Researcher: The target is a bacterial endo-polygalacturonase: MVSAAINRGDGLDDIRNITIRNIRGYCAGGHHIVRFLNASGLRIHDVLLDGLIDTSGSAKPGRAAIKIGDSNPRWGGVTPLGDTCRIVISNIMSRSQHTVLIAGSLSESIVSNVIKYDAEGPPITFESGEQNIRNVVFANLQGMPPAGE

The starting minibinder is: MKKRSFEIPVDNLLPGSTTGLKMPTLEARQLSDDTVEVTLRIEKNGETRTFTRRFPASWVDPDKSERQIRGEVLSALVVLYSQDEDLQRFLD

Modeller: None of these binders has been made or tested; all structures and binding effects are predictions.

Researcher: Assess whether the binder mutations Asp11→Arg, Asn12→Ala, Pro15→Arg and Arg70→Lys together damage binding.

Modeller: They do; predicted binding suffers greatly, and no reliable complex emerges. In the starting design, loop residue Asn12 pairs its backbone with the target's Ile133, Pro15 rests on Val136, and helix residue Arg70 grazes Gly129. Asp11 lies near the target's Arg134, so an arginine there might be repelled, but the mutations can't be judged separately. The starting design remains the parent.

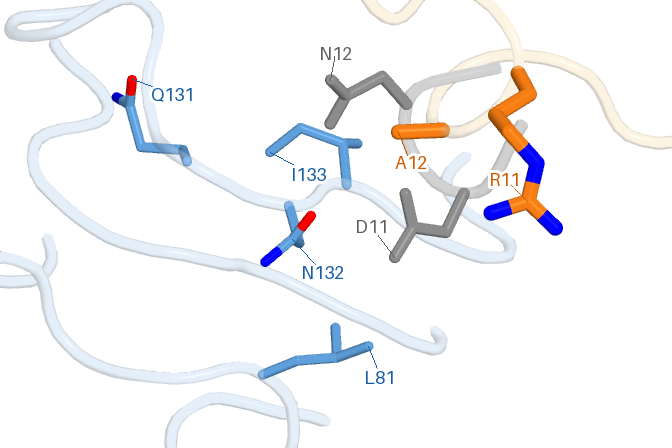
Asn12→Ala and Asp11→Arg near the target's Leu81, Gln131, Asn132 and Ile133, with old side chains gray, new ones orange and target residues blue. Only one of the repeated predictions is pictured each time, with dashes for its possible hydrogen bonds; a bond that most other predictions lack is treated as absent in the text.

Researcher: Does the Pro62→Leu mutant show enhanced affinity over the parent?

Modeller: Yes, predicted affinity is enhanced. Neither proline nor leucine keeps a steady contact with the target from this loop position, so the contacts don't explain the gain. Leu62 is carried forward in the new parent.

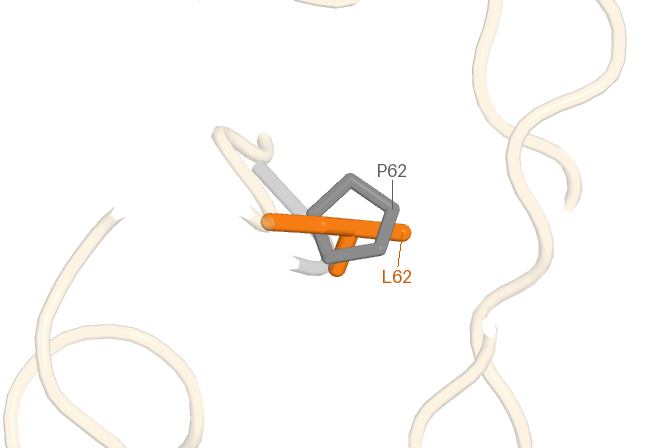
Pro62→Leu, with no target residue close enough to be drawn.

Researcher: With Leu13→Pro, Pro56→Met, Leu74→Ala and Ser82→Ile, would the binder lose grip?

Modeller: Yes, its modelled grip would loosen sharply, leaving no dependable placement. In the parent, Leu13 lies against the target's Ile133, strand residue Pro56 against Pro146, and helix residue Leu74 against Phe126 and Gly129, while Ser82 brushes Phe138 and Leu141. Losing nonpolar contact at several sites could be responsible. The parent stays.

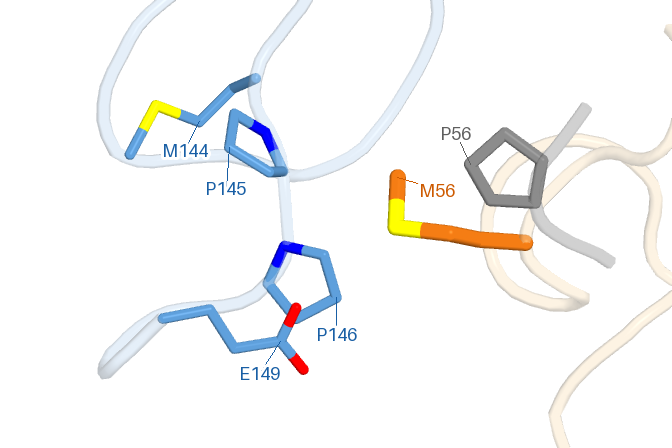
Pro56→Met beside the target's Met144, Pro145, Pro146 and Glu149.

Researcher: What consequence do Leu13→Phe, Leu14→Asn, Gly71→Ala and Asp84→Ser have for binding?

Modeller: Predicted binding becomes much stronger, and this mutant becomes the parent. Leu14 had no steady contact, whereas Asn14 forms backbone hydrogen bonds with the target's Ile133 and Asn135. Nearby, the binder's Pro15 gains one with Val136, and its Asn12 gains bonds to Gly129 and Asn132.

Ala71 settles against the target's Phe126 and Ser128, which glycine only skimmed, and alanine generally favors a helix. Phe13 touches Ile133 less than leucine did, position 84 still has no steady contact, and the binder's Ser75 loses a bond to Phe126. Better loop pairing and helix packing may both contribute, but no mutation can take sole credit.

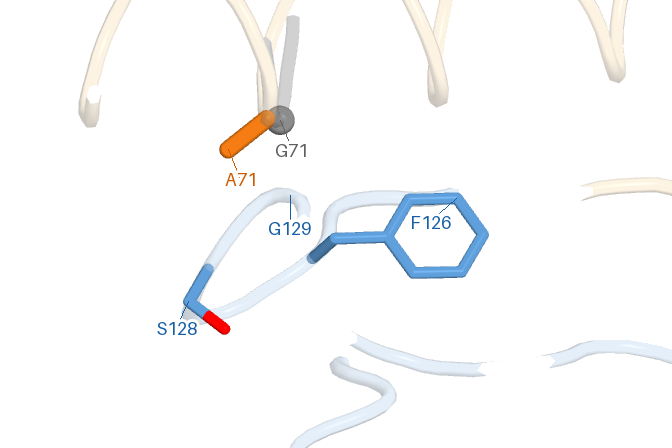
Gly71→Ala beside the target's Phe126, Ser128 and Gly129.

Researcher: Assess whether Asn12→Ser, Ser75→Pro, Tyr81→Asp and Ser82→Asp damage binding.

Modeller: They do, severely, in the prediction, which finds no convincing complex. The parent's Asn12 hydrogen-bonds with the target's Gly129, Gln131, Asn132 and Ile133, and Ser75 with the Ile124 backbone. Tyr81 and Ser82 both cover Phe138. Proline may distort the helix, and aspartates are probably ill suited to that nonpolar surface. The parent is kept.

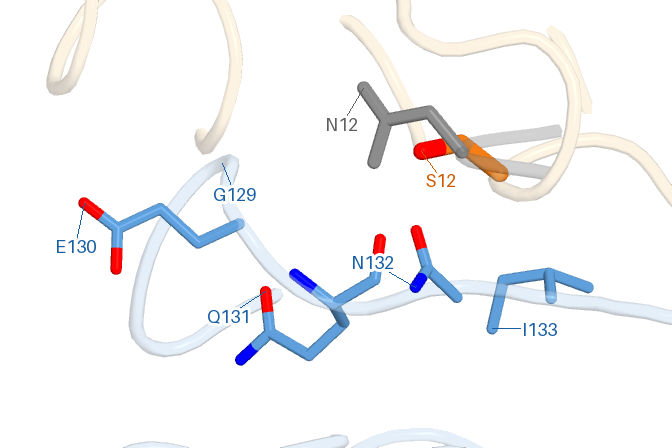
Asn12→Ser, laid onto the parent's pose, beside the target's Gly129 to Ile133.

Researcher: Does Ser82→Leu alone enhance affinity?

Modeller: No, computed affinity is greatly diminished. Leucine sits against the target's Phe138 and Leu141, just as serine does, but the binder's Pro15 loses its bond to Val136 and its Trp59 leaves Gly143. The extra bulk may shift the binder, so a nonpolar neighborhood doesn't necessarily call for a larger nonpolar residue. Ser82 stays.

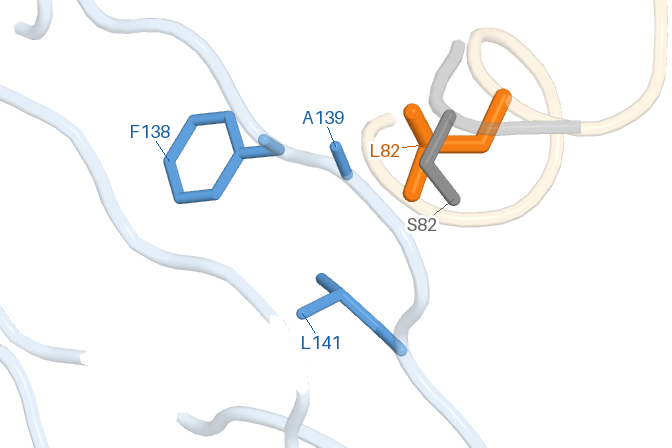
Ser82→Leu beside the target's Phe138, Ala139 and Leu141.

Researcher: Would a mutant with Asn12→Ser, Arg67→Lys, Arg70→His and Leu74→Tyr lose grip?

Modeller: Yes, its predicted grip would be far looser, so the parent stands. Of asparagine's hydrogen bonds, Ser12 retains only the backbone pairing with the target's Ile133, and the binder's Asp11 loses hold of Asn132 and Ile133. Lys67 lacks arginine's light contact with Ser128 and Gly129. His70 and Tyr74 both press on Gly129, and Asn14 reaches Arg134, but these additions apparently don't compensate.

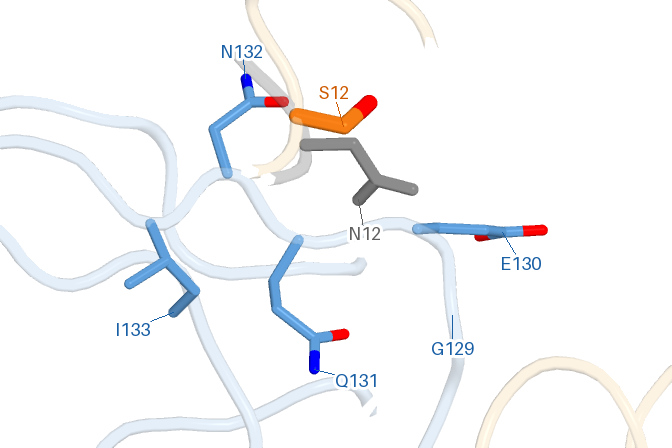
Asn12→Ser beside the target's Gly129 to Ile133.

Researcher: How do Asn12→Lys, Pro56→Arg, Ser58→Gly and Ala71→Leu affect binding?

Modeller: Modelled binding becomes much weaker. Lys12 bonds to the target's Glu130 backbone and keeps Ile133, but loses asparagine's other partners, and the binder's Asp11 again lets go of Asn132 and Ile133. Gly58 has no hydroxyl to bond with Glu120. Arg56 meets Pro145 instead of Pro146, and Leu71 adds contact with Glu127. The lost hydrogen bonds may outweigh the new contacts. Nothing is carried forward.

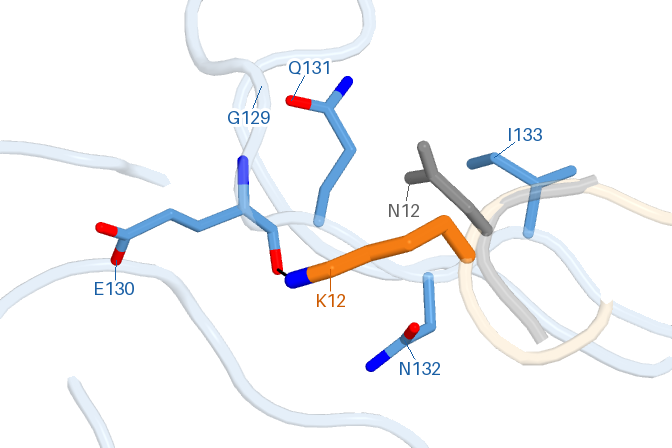
Asn12→Lys beside the target's Gly129 to Ile133.

Researcher: Assess whether Leu74→Val damages binding.

Modeller: It does; predicted binding suffers greatly. Valine still touches the target's Phe126, and the binder's Ser75 regains its bond to that residue's backbone. However, Asn14 loses its pairing with Ile133 and Asn135, and Asn12 its bond to Asn132. Valine is shorter and less comfortable in a helix, which might alter how helix and loop sit together. Leu74 stays.

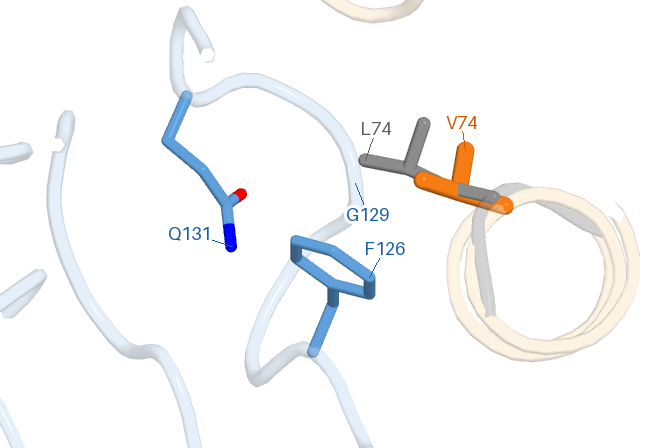
Leu74→Val beside the target's Phe126, Gly129 and Gln131.

Researcher: Do Asn12→Ser, Trp59→Gln, Ala71→His and Ser75→Tyr enhance affinity?

Modeller: No, expected affinity drops steeply, with no trustworthy binding position. The parent's Trp59 spreads its rings from a loop across the target's Gly121, Pro122, Gly143 and Met144, a surface glutamine is unlikely to cover as well. Large rings at 71 and 75 could also crowd the target near Phe126 and Ile124. The parent is unchanged.

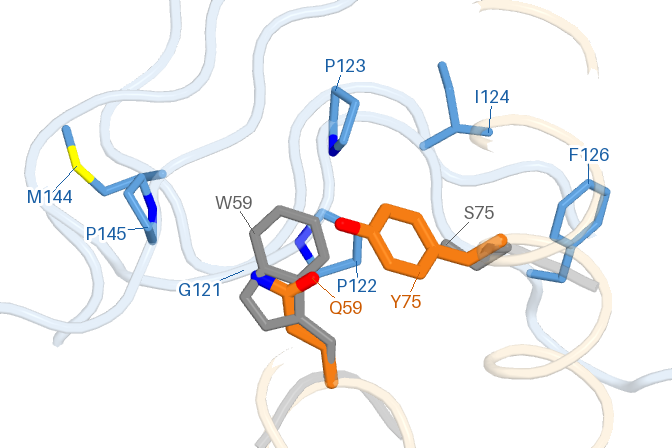
Trp59→Gln and Ser75→Tyr, laid onto the parent's pose, near the target's Gly121 to Ile124, Phe126 and Met144.

Researcher: Would Ser58→Met, Arg67→Met, Arg70→Tyr and Leu74→Ile loosen the grip?

Modeller: Yes, drastically, according to the prediction, and the binder has no clear placement. Met58 lacks the hydroxyl that bonds to the target's Glu120, and isoleucine, like valine, branches close to the backbone where Leu74 meets Phe126. Both arginines touch only lightly around Gly129, though their charge might suit the nearby Glu127 and Glu130. The cause is unresolved, and the parent stays.

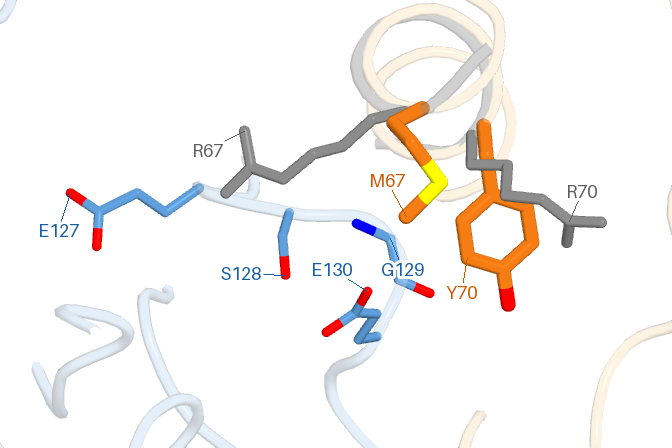
Arg67→Met and Arg70→Tyr, laid onto the parent's pose, near the target's Glu127 to Glu130.

Researcher: What do Trp59→Tyr, Ser75→His, Ser82→Glu and Gln83→Met do to binding?

Modeller: Predicted binding becomes far weaker, without a credible complex. Tyrosine offers less surface than tryptophan to the target's Pro122 and Met144, histidine replaces the small hydroxyl bonded to Ile124, and glutamate brings charge toward Phe138 and Leu141. Any of these could hurt; Gln83 only brushes Leu141 in the parent. None is kept.

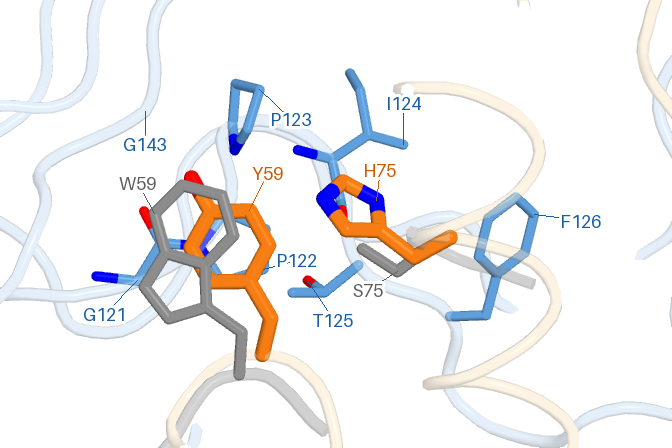
Trp59→Tyr and Ser75→His, laid onto the parent's pose, near the target's Gly121 to Phe126 and Gly143.

Researcher: Assess whether Asn14→Met damages binding.

Modeller: It does; computed binding suffers. Met14 preserves the backbone bonds to the target's Ile133 and Asn135, so those don't require asparagine. The binder's Phe13 gains contact with Phe138, but Asn12 loses its bonds to Gly129 and Asn132, and Asp11 its contact with Asn132. Asparagine may help by shaping the loop for its neighbors, and it stays.

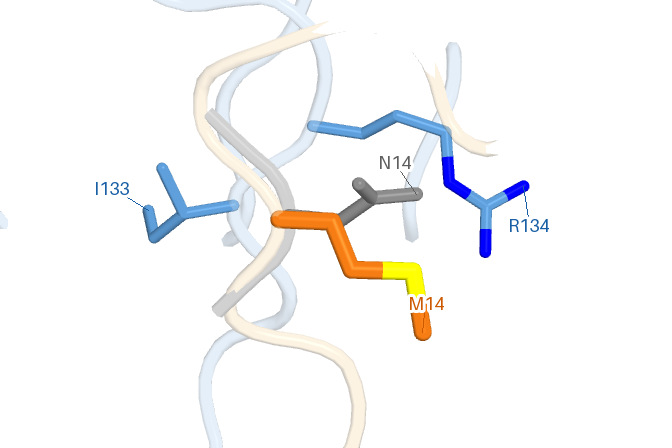
Asn14→Met beside the target's Ile133 and Arg134.

Researcher: Does the Arg70→Gln mutant show enhanced affinity?

Modeller: No, predicted affinity is diminished. Both residues just graze the target's Gly129, yet the binder's Asn12 loses its bonds to Gln131 and Asn132. The direct contact doesn't explain this, so the effect may be indirect. Arg70 is retained.

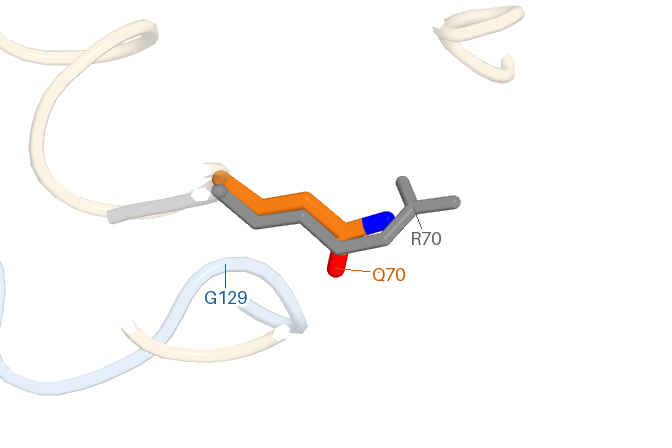
Arg70→Gln beside the target's Gly129.

Researcher: With Arg70→His, Ala71→Thr, Ser82→Phe and Gln83→Tyr, would the binder lose grip?

Modeller: Yes, its modelled grip would loosen greatly, and its position becomes uncertain. Positions 70 and 83 touch the target only lightly in the parent, but Ala71 sits against Phe126 and Ser128, and Ser82 against Phe138 and Leu141. Enlarging those two may hold the helix away, which would fit the Ser82→Leu result. The parent stands.

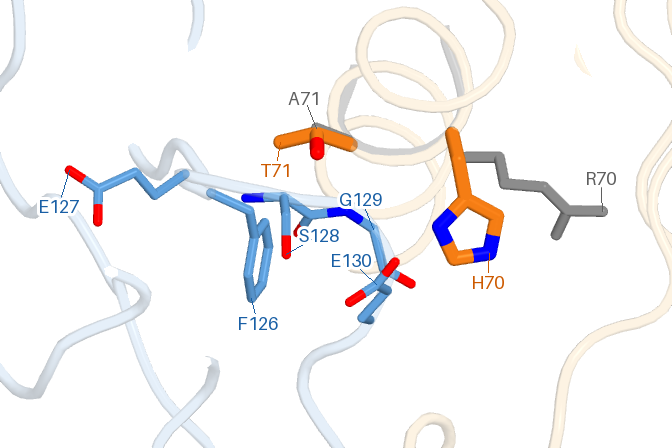
Ala71→Thr and Arg70→His, laid onto the parent's pose, near the target's Phe126 to Glu130.

Researcher: What consequence do Pro15→Met, Trp59→Lys, Ala71→Tyr and Ser82→Phe have?

Modeller: Binding is predicted to become much weaker, with no reliable arrangement. Methionine removes proline's restraint where the loop pairs with the target's Val136, lysine replaces the broad ring over Pro122 and Met144, and aromatics take the two small helix positions facing Phe126 and Phe138. All are plausible causes, and the parent stays.

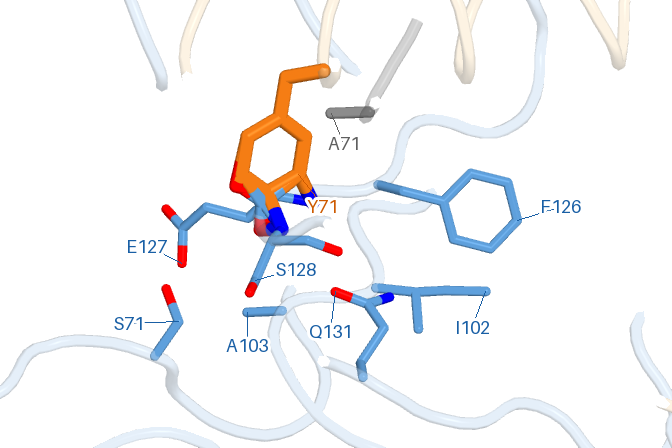
Ala71→Tyr near the target's Ile102, Ala103, Phe126, Ser128 and Gln131.

Researcher: Assess whether Phe13→Tyr damages binding.

Modeller: It does; predicted binding suffers. Phenylalanine only skims the target's Ile133 and Phe138, whereas tyrosine lies against Ile133 and pairs with its backbone. But the binder's Asn12 loses its bond to Asn132, and Ser82 loses Leu141. Accommodating the hydroxyl may cost more elsewhere than it gains locally. Phe13 stays.

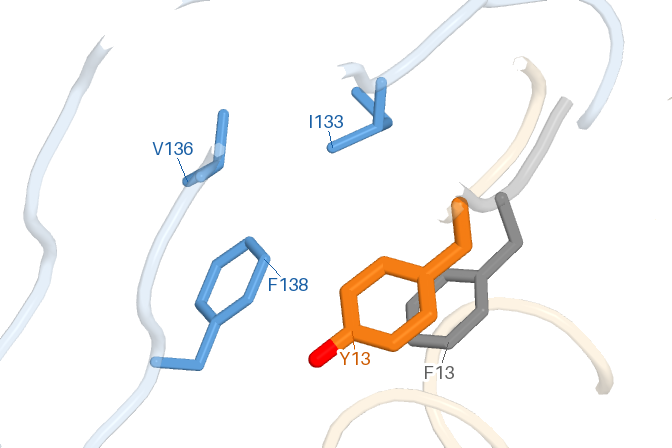
Phe13→Tyr beside the target's Ile133, Val136 and Phe138.

Researcher: Does Tyr81→Trp enhance affinity?

Modeller: No, predicted affinity is comparable. Tryptophan gives up tyrosine's contact with the target's Phe138, while the binder's Asn12 and Pro15 lose bonds to Gly129 and Val136. The contacts don't explain why those losses cost so little. The parent keeps Tyr81.

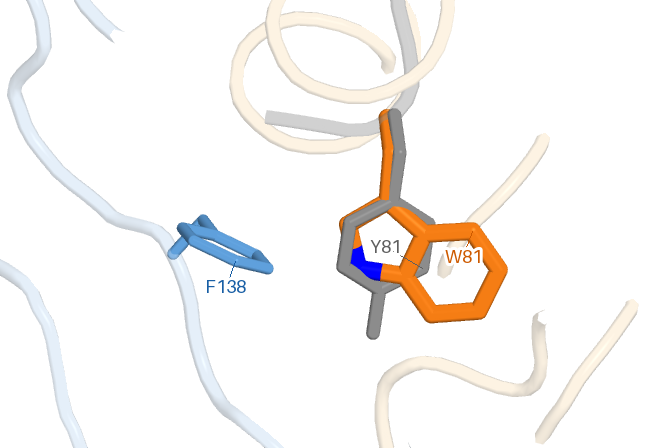
Tyr81→Trp beside the target's Phe138.

Researcher: Which design is best overall?

Modeller: The one carrying Leu13→Phe, Leu14→Asn, Pro62→Leu, Gly71→Ala and Asp84→Ser. It is predicted to bind far better than the start, with a confidently modelled interface: MKKRSFEIPVDNFNPGSTTGLKMPTLEARQLSDDTVEVTLRIEKNGETRTFTRRFPASWVDLDKSERQIRAEVLSALVVLYSQSEDLQRFLD

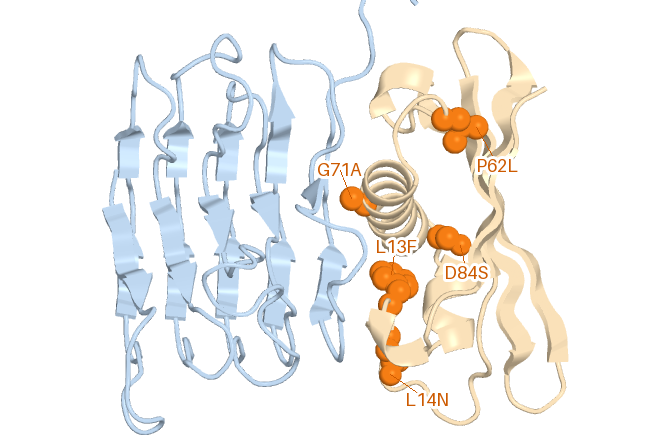
The whole final complex, with the target pale blue, the binder pale orange and side chains that differ from the start as orange spheres.

Researcher: What does this target want from a binder?

Modeller: The predictions favor a loop that pairs its backbone with the target's Ile133 to Val136, through binder residues Asp11, Asn12, Asn14 and Pro15. Asp11 adds a salt bridge to Arg134, and Asn12's amide bonds to the backbone of Gly129 and Gln131. Phenylalanine is preferred to tyrosine at 13, and asparagine to methionine at 14.

On the helix, they favor nonpolar Leu74, Val78 and Val79 over the target's Pro123, Ile124, Phe126 and Phe138, with small residues at 71, 75 and 82. Arg70 and Leu62 are favored despite little or no direct contact, and 81 accepts tyrosine or tryptophan. Pro56 on the target's Pro146, Ser58's hydroxyl at Glu120 and Trp59's broad ring over Pro122 and Met144 complete the interface.

They discourage leucine at 82, valine at 74 and glutamine at 70. Replacing Asn12 or Trp59, or enlarging 71 or 75, also looks unfavorable, though that evidence comes only from combined mutations. A new local contact is no assurance of better predicted binding, especially when the loop's hydrogen bonds are lost in exchange.